Side-chain changes in a nanobody designed against ribosomal RNA methyltransferase H

A protein surface that mixes charged side chains, exposed backbone and nonpolar groups poses an awkward problem: a binder has to displace water from it while making up for the hydrogen bonds that water supplied. The surface here belonged to ribosomal RNA large subunit methyltransferase H from Bacteroidota, and the binder was a 119-residue nanobody. All structures and binding effects described here were predicted by computation, not measured in a laboratory.

Target sequence: MKVVFLVTGKDAEQWITVGVEKYSGRIGKYVPFEYVVIPEVRQKKTINDAAVVKEKEGVALLNRIQDSDYLVLLDQRGNKHTSESFAEWFQGMMNRSLKRCVFVAGGAWGFSEKVYQRANFMLSLSDMTFNHQVIRIMFLEQLYRALTILRGEPYHHE

Starting nanobody: EVQLVESGGGVVQPGGSLRLSCAASGFSIEGFILYWYRQAAGIERELIASIWEGRPPYYVDSVKGRFTISRDNSENTMYLQMNSLRAEDTGLYYCAAKDLHSPDGRTYWGQGTLVTVSS

Numbering runs sequentially along each chain and follows no antibody scheme. Residues belong to the binder unless identified as the target's. Each mutant was made from the best design so far and compared with it.

Following the CDR3 changes Lys98 to Asp and His101 to Leu, the first mutant was predicted to bind far less tightly. Lys98 had hydrogen-bonded to the backbone of target Gln117 and Ala119, and His101 to that of target Arg77. Neither new side chain could donate such bonds, a plausible cause, but the mutant had no reliable pose and was dropped.

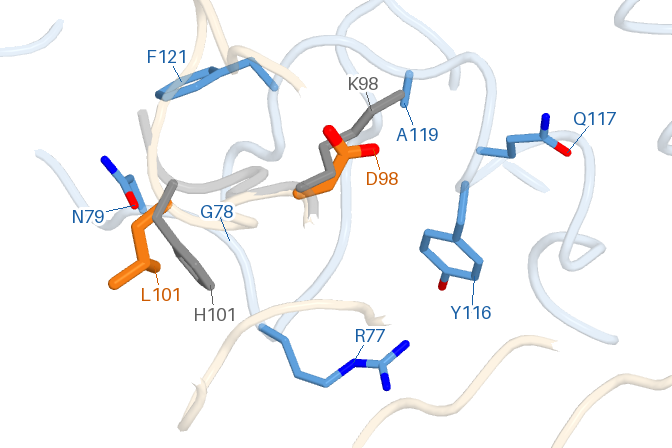
Lys98 to Asp and His101 to Leu are overlaid on the earlier pose near target Arg77, Gln117 and Ala119, with old side chains gray, new ones orange and target residues blue. Here and below, any dashes link polar atoms that lie close in one sampled model; a bond that most other predictions lack is treated as absent in the text.

Changing Ser50 to Tyr in CDR2 and Ser102 to Gly in CDR3 left predicted binding about as it was. Tyr50 rested against target Glu113, which Tyr58 ceased to touch, while position 102 remained marginal. Asp104 gained a salt bridge to target Arg96, and Gly105 a backbone hydrogen bond to target Asn120. These contacts brought no evident net benefit, and neither change was kept.

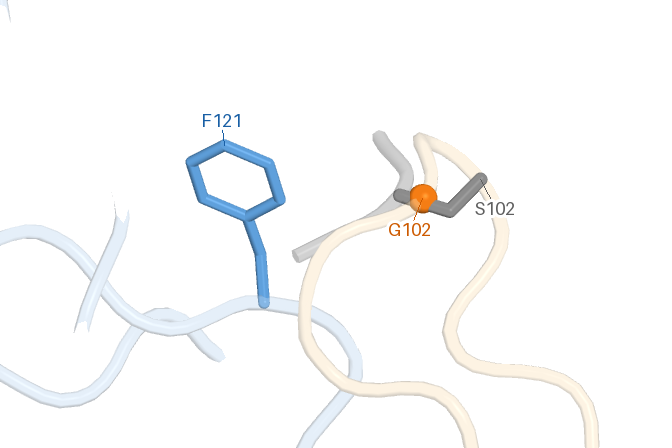
Ser102 to Gly is shown beside target Phe121.

When Lys98 to Thr and Leu100 to Ile were made, modelled recognition of the target deteriorated sharply. Leu100 had lain along target Ala119 through Met122, pairing its backbone with that of Met122. Threonine probably lacked lysine's reach, and isoleucine's branch near the backbone may have spoiled the fit, but no dependable pose emerged to show either.

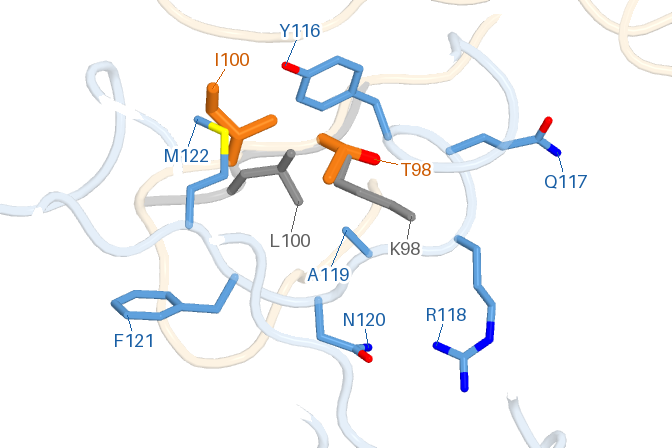
Lys98 to Thr and Leu100 to Ile are overlaid on the earlier pose beside target Tyr116 through Met122.

For the mutant combining Leu100 to Ile with His101 to Tyr, the computed result was a large loss of binding. Besides its hydrogen bonds, His101 had fitted against target Gly78 and Asn79, a loop that might not accommodate a larger ring. The mutant's placement was uncertain, however, and the isoleucine could equally have been responsible.

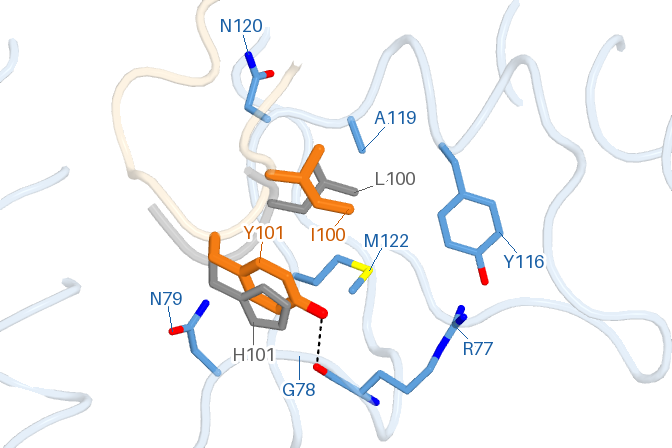
Leu100 to Ile and His101 to Tyr appear with target Arg77, Asn79 and Met122.

After Asp104 to Ser in CDR3, the binder was expected to hold about as tightly as before. Aspartate had only grazed target Tyr70 and Arg96, and serine grazed just the latter, so little seemed to depend on this side chain in this pose. The starting sequence remained the best design so far.

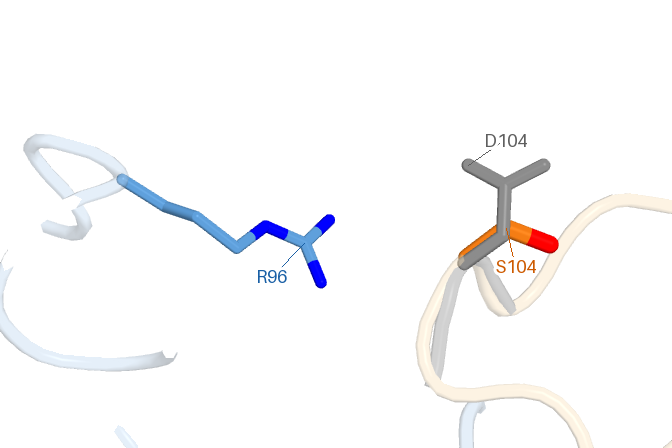
Asp104 to Ser is shown beside target Arg96.

Changing Glu53 to Asp and Arg55 to Gly in CDR2 strengthened predicted binding. Glu53 had scarcely reached the target. Arg55 had formed a salt bridge with target Glu113 and leaned on target Arg77 and Tyr116, but its positive charge sat close to those of target Lys54 and Arg77. Neither new residue kept a steady contact, while Asp104 gained a salt bridge to target Arg96. Relief of repulsion may have outweighed the lost contacts, though neither change was tested alone. Both were carried forward.

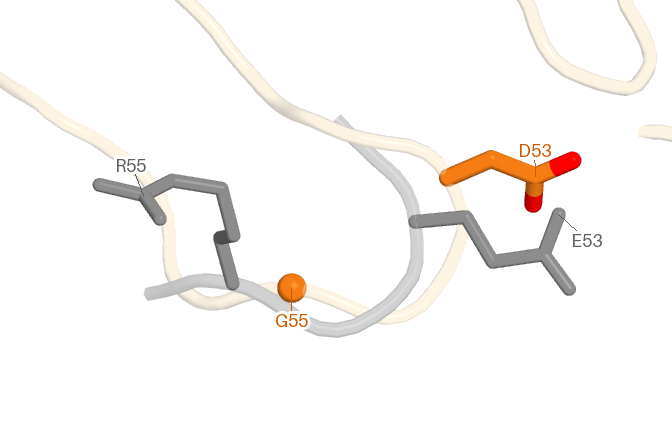
Glu53 to Asp and Arg55 to Gly are shown with the old binder overlaid on the new pose.

Once Tyr35 to Trp was made in CDR1, modelled recognition improved. Tyrosine had packed only against target Gln117. The larger indole kept that contact, reached target Tyr116 and hydrogen-bonded to target Glu113, apparently suiting both the nonpolar and polar parts of this helix. Framework Leu47 also shifted its contact from target Gln117 to Glu113. Trp35 was kept.

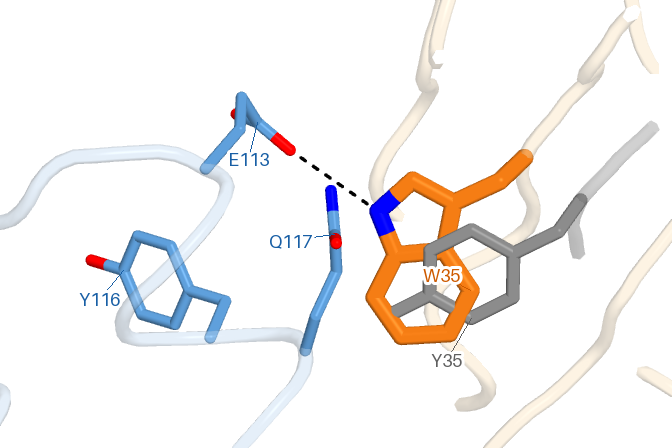
Tyr35 to Trp appears with target Glu113, Tyr116 and Gln117.

For Tyr58 to Lys in CDR2 together with Ser102 to Leu, the predicted result was a loss relative to the best design so far. Lys58 gave up tyrosine's packing against target Glu113 and put a positive charge near target Lys54, a likely penalty. Leu102 made only glancing contacts, as serine had, but may have shared the blame. Both were discarded.

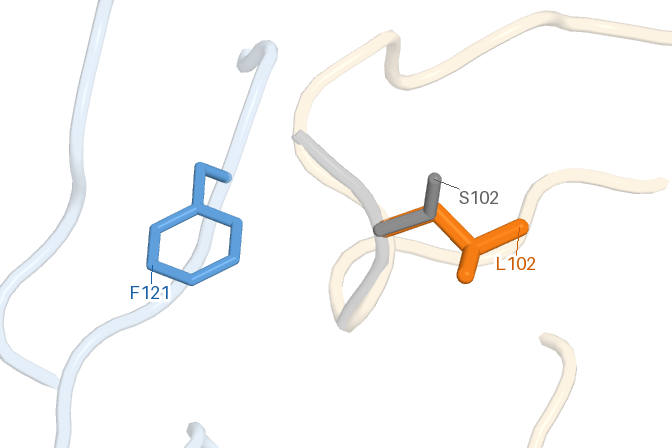
Ser102 to Leu is shown beside target Phe121.

Following Leu100 to Asn, the binder was predicted to bind far less tightly. Leucine had nestled against target Ala119, Asn120 and Met122, whereas the mutant could not be placed with confidence. A polar amide of similar size was presumably a poor substitute for hydrocarbon there.

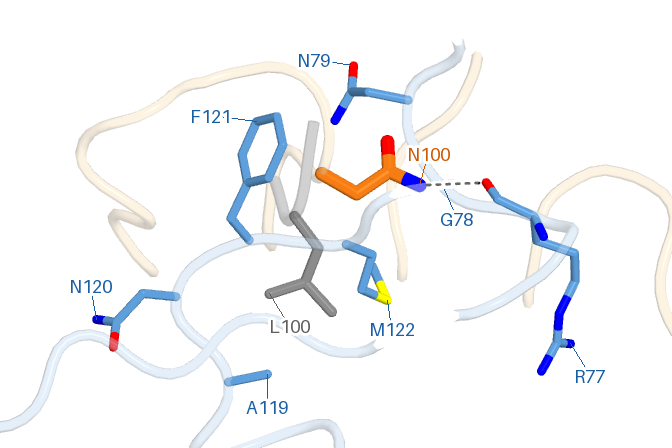
Leu100 to Asn appears with target Arg77 through Asn79 and Ala119 through Met122.

The CDR3 changes Pro103 to Met and Gly105 to Ser strengthened computed binding. Proline had packed only against target Phe121, but methionine also reached target Trp89, Gly92, Met93 and Arg96, a largely nonpolar patch suited to its flexible chain. Its backbone kept a hydrogen bond to target Tyr70 and lost one to target Arg96. Ser105 added a hydrogen bond to the backbone of target Asn120, which glycine had merely brushed. Either change could have helped, and both were carried forward.

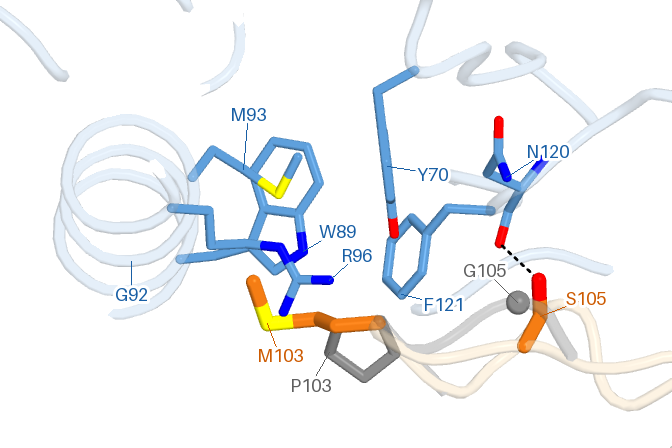
Pro103 to Met and Gly105 to Ser appear with target Tyr70, Trp89, Met93, Arg96, Asn120 and Phe121.

When Trp35 to Arg and Leu100 to Trp were made, predicted recognition deteriorated severely. The first change removed the indole from the helix bearing target Tyr116, and the second probably crowded the space leucine had occupied. Without a trustworthy pose, both explanations remained conjecture.

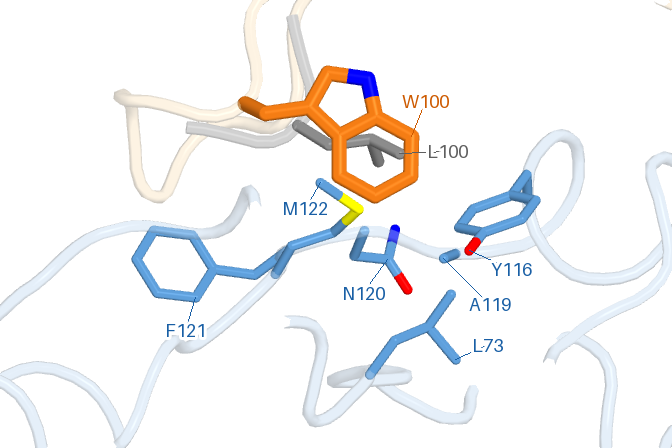
Leu100 to Trp is shown among target Leu73, Tyr116, Ala119 and Met122.

For the His101 to Gln mutant, the result was a loss of predicted binding. Glutamine preserved the hydrogen bonds to target Arg77 and Asn79 but no longer lay against target Gly78. This suggested that histidine's flat ring contributed shape as well as polarity, and His101 stayed.

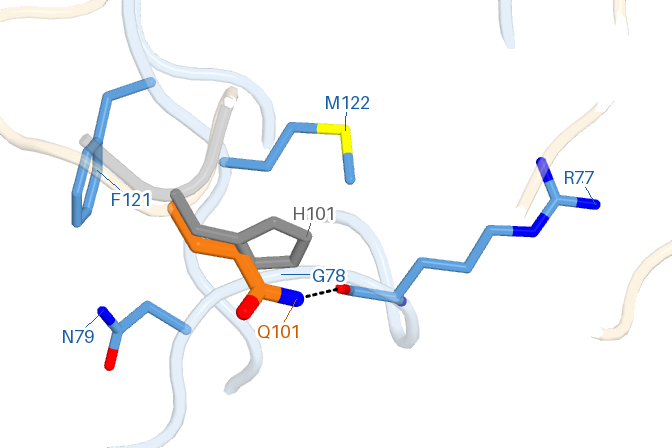
His101 to Gln appears with target Arg77, Gly78 and Asn79.

After Ser105 to Asp, the binder was expected to bind less tightly. Aspartate still touched and hydrogen-bonded to target Asn120, but serine's bond to that residue's backbone was gone, as was the contact of Met103 with target Phe121. A small hydroxyl, able to donate a hydrogen bond, seemed the better match.

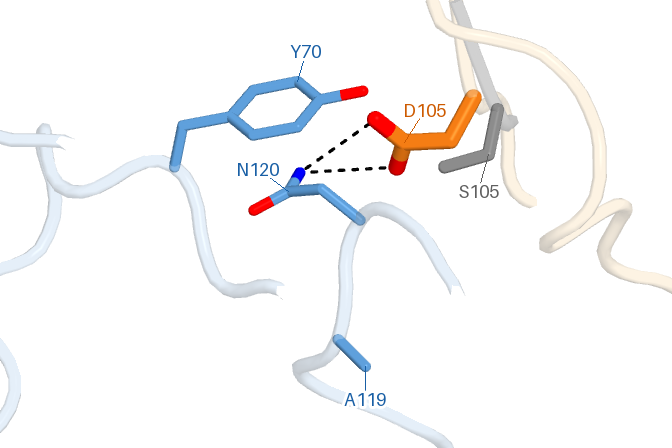
Ser105 to Asp is shown with target Tyr70, Ala119 and Asn120.

Changing Leu100 to Met greatly weakened predicted binding. Methionine retained the backbone pairing with target Met122 and traded contact with target Asn120 for Tyr116, while Met103 lost target Phe121. These modest shifts did not explain so large a loss, though leucine's exact shape appeared to matter.

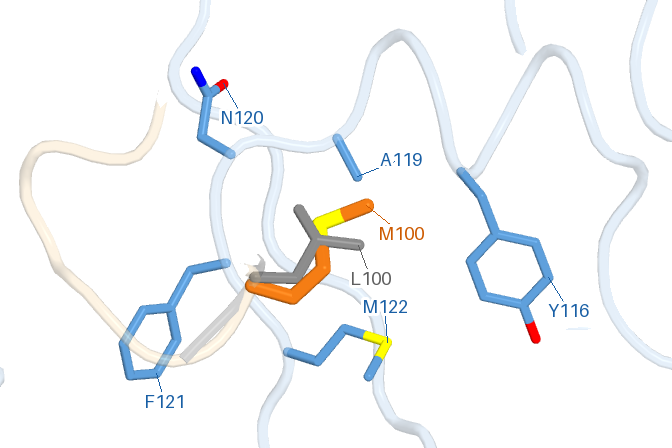
Leu100 to Met appears with target Tyr116, Ala119, Asn120 and Met122.

With Asp104 to Tyr, modelled recognition deteriorated. The ring lay against target Arg96 in place of the salt bridge, and Met103 gained a backbone hydrogen bond to that arginine but lost target Phe121. The charge probably mattered now, whereas serine had been tolerated in a design with no bridge to lose.

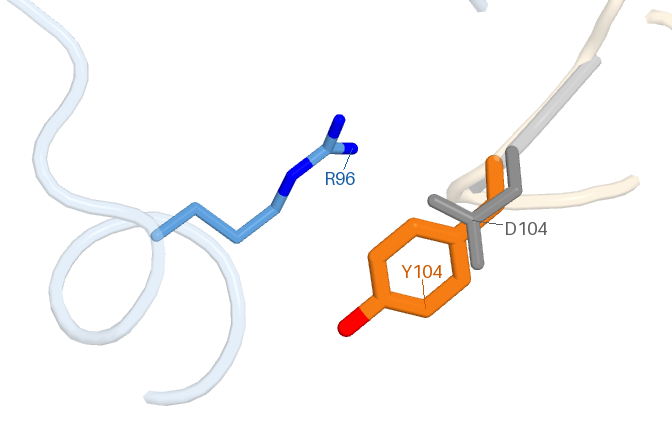
Asp104 to Tyr is shown beside target Arg96.

For the reversal Trp35 to Tyr, the computed result was a loss of binding. Tyrosine kept target Gln117 but gave up the hydrogen bond to target Glu113 and the packing against target Tyr116, which Ile33 also stopped touching. This supported the earlier inference that the indole covered the helix better.

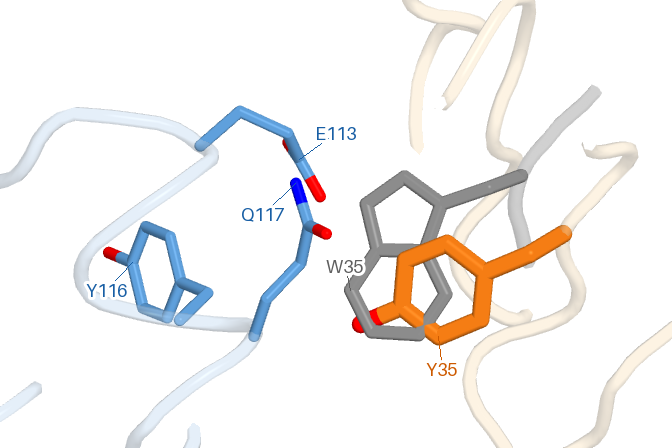
Trp35 to Tyr appears with target Glu113, Tyr116 and Gln117.

Following Ser50 to Thr and Asp104 to Asn, the binder was predicted to bind less tightly. Thr50 kept serine's hydrogen bond to target Glu113 and added packing there, but Trp35 lost its hold on target Glu113 and Tyr116. Asn104 reduced the salt bridge with target Arg96 to a hydrogen bond. Either disturbance could have accounted for the loss.

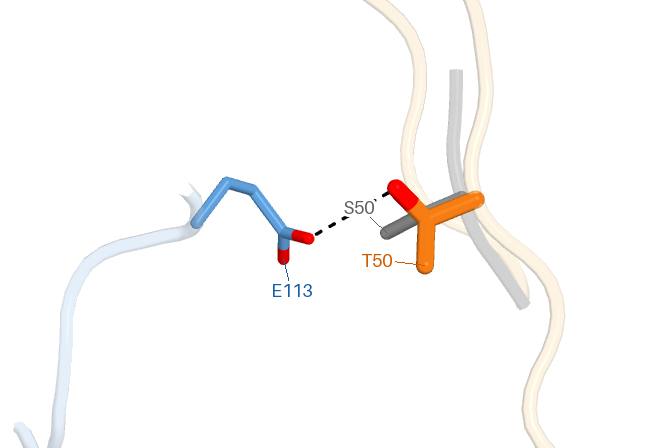
Ser50 to Thr is shown beside target Glu113.

Changing Ser102 to Tyr weakened predicted binding by a wide margin. Both residues only skimmed target Tyr70, Asn120 and Phe121, so their own contacts offered no explanation. Packing against target Phe121 passed from Met103 to Leu100, hinting that bulk displaced the loop. That would fit the paired mutants, in which glycine was tolerated and leucine accompanied a loss.

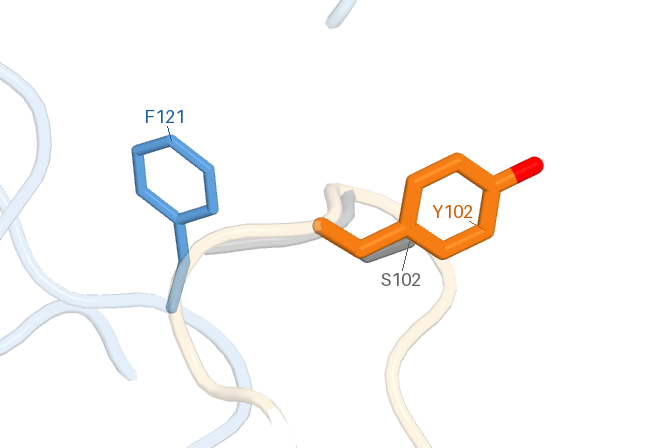
Ser102 to Tyr is shown beside target Phe121.

The best design overall carried Tyr35 to Trp, Glu53 to Asp, Arg55 to Gly, Pro103 to Met and Gly105 to Ser. Its interface was modelled with confidence, and it was predicted to bind far better than the starting nanobody.

Final sequence: EVQLVESGGGVVQPGGSLRLSCAASGFSIEGFILWWYRQAAGIERELIASIWDGGPPYYVDSVKGRFTISRDNSENTMYLQMNSLRAEDTGLYYCAAKDLHSMDSRTYWGQGTLVTVSS

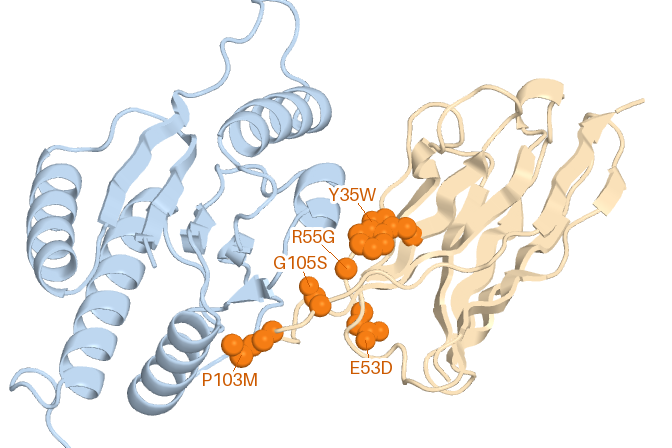
The whole final complex shows the target in pale blue and the binder in pale orange, with side chains that differ from the start as orange spheres.

The predictions favored a binder whose CDR3 closely followed the target's exposed backbone. Leucine was preferred at 100, where even methionine fared badly, and histidine at 101, against target Arg77 through Asn79. Lys98 and Ser105 supplied hydrogen bonds to the target backbone, although Lys98 was never changed alone. The favored loop also had a small residue at 102, a flexible nonpolar chain at 103 reaching target Trp89 and Met93, and a carboxylate at 104 facing target Arg96.

Outside that loop, the predictions favored tryptophan at 35 across target Glu113, Tyr116 and Gln117, with Ile33, Tyr37, Leu47, Ser50, Trp52 and Tyr58 contacting the same helix. They argued against replacing Leu100, adding bulk at 102 or neutralizing Asp104 once its salt bridge had formed. On the evidence of paired changes, they also disfavored positive charge at 55 or 58, near the target's Lys54.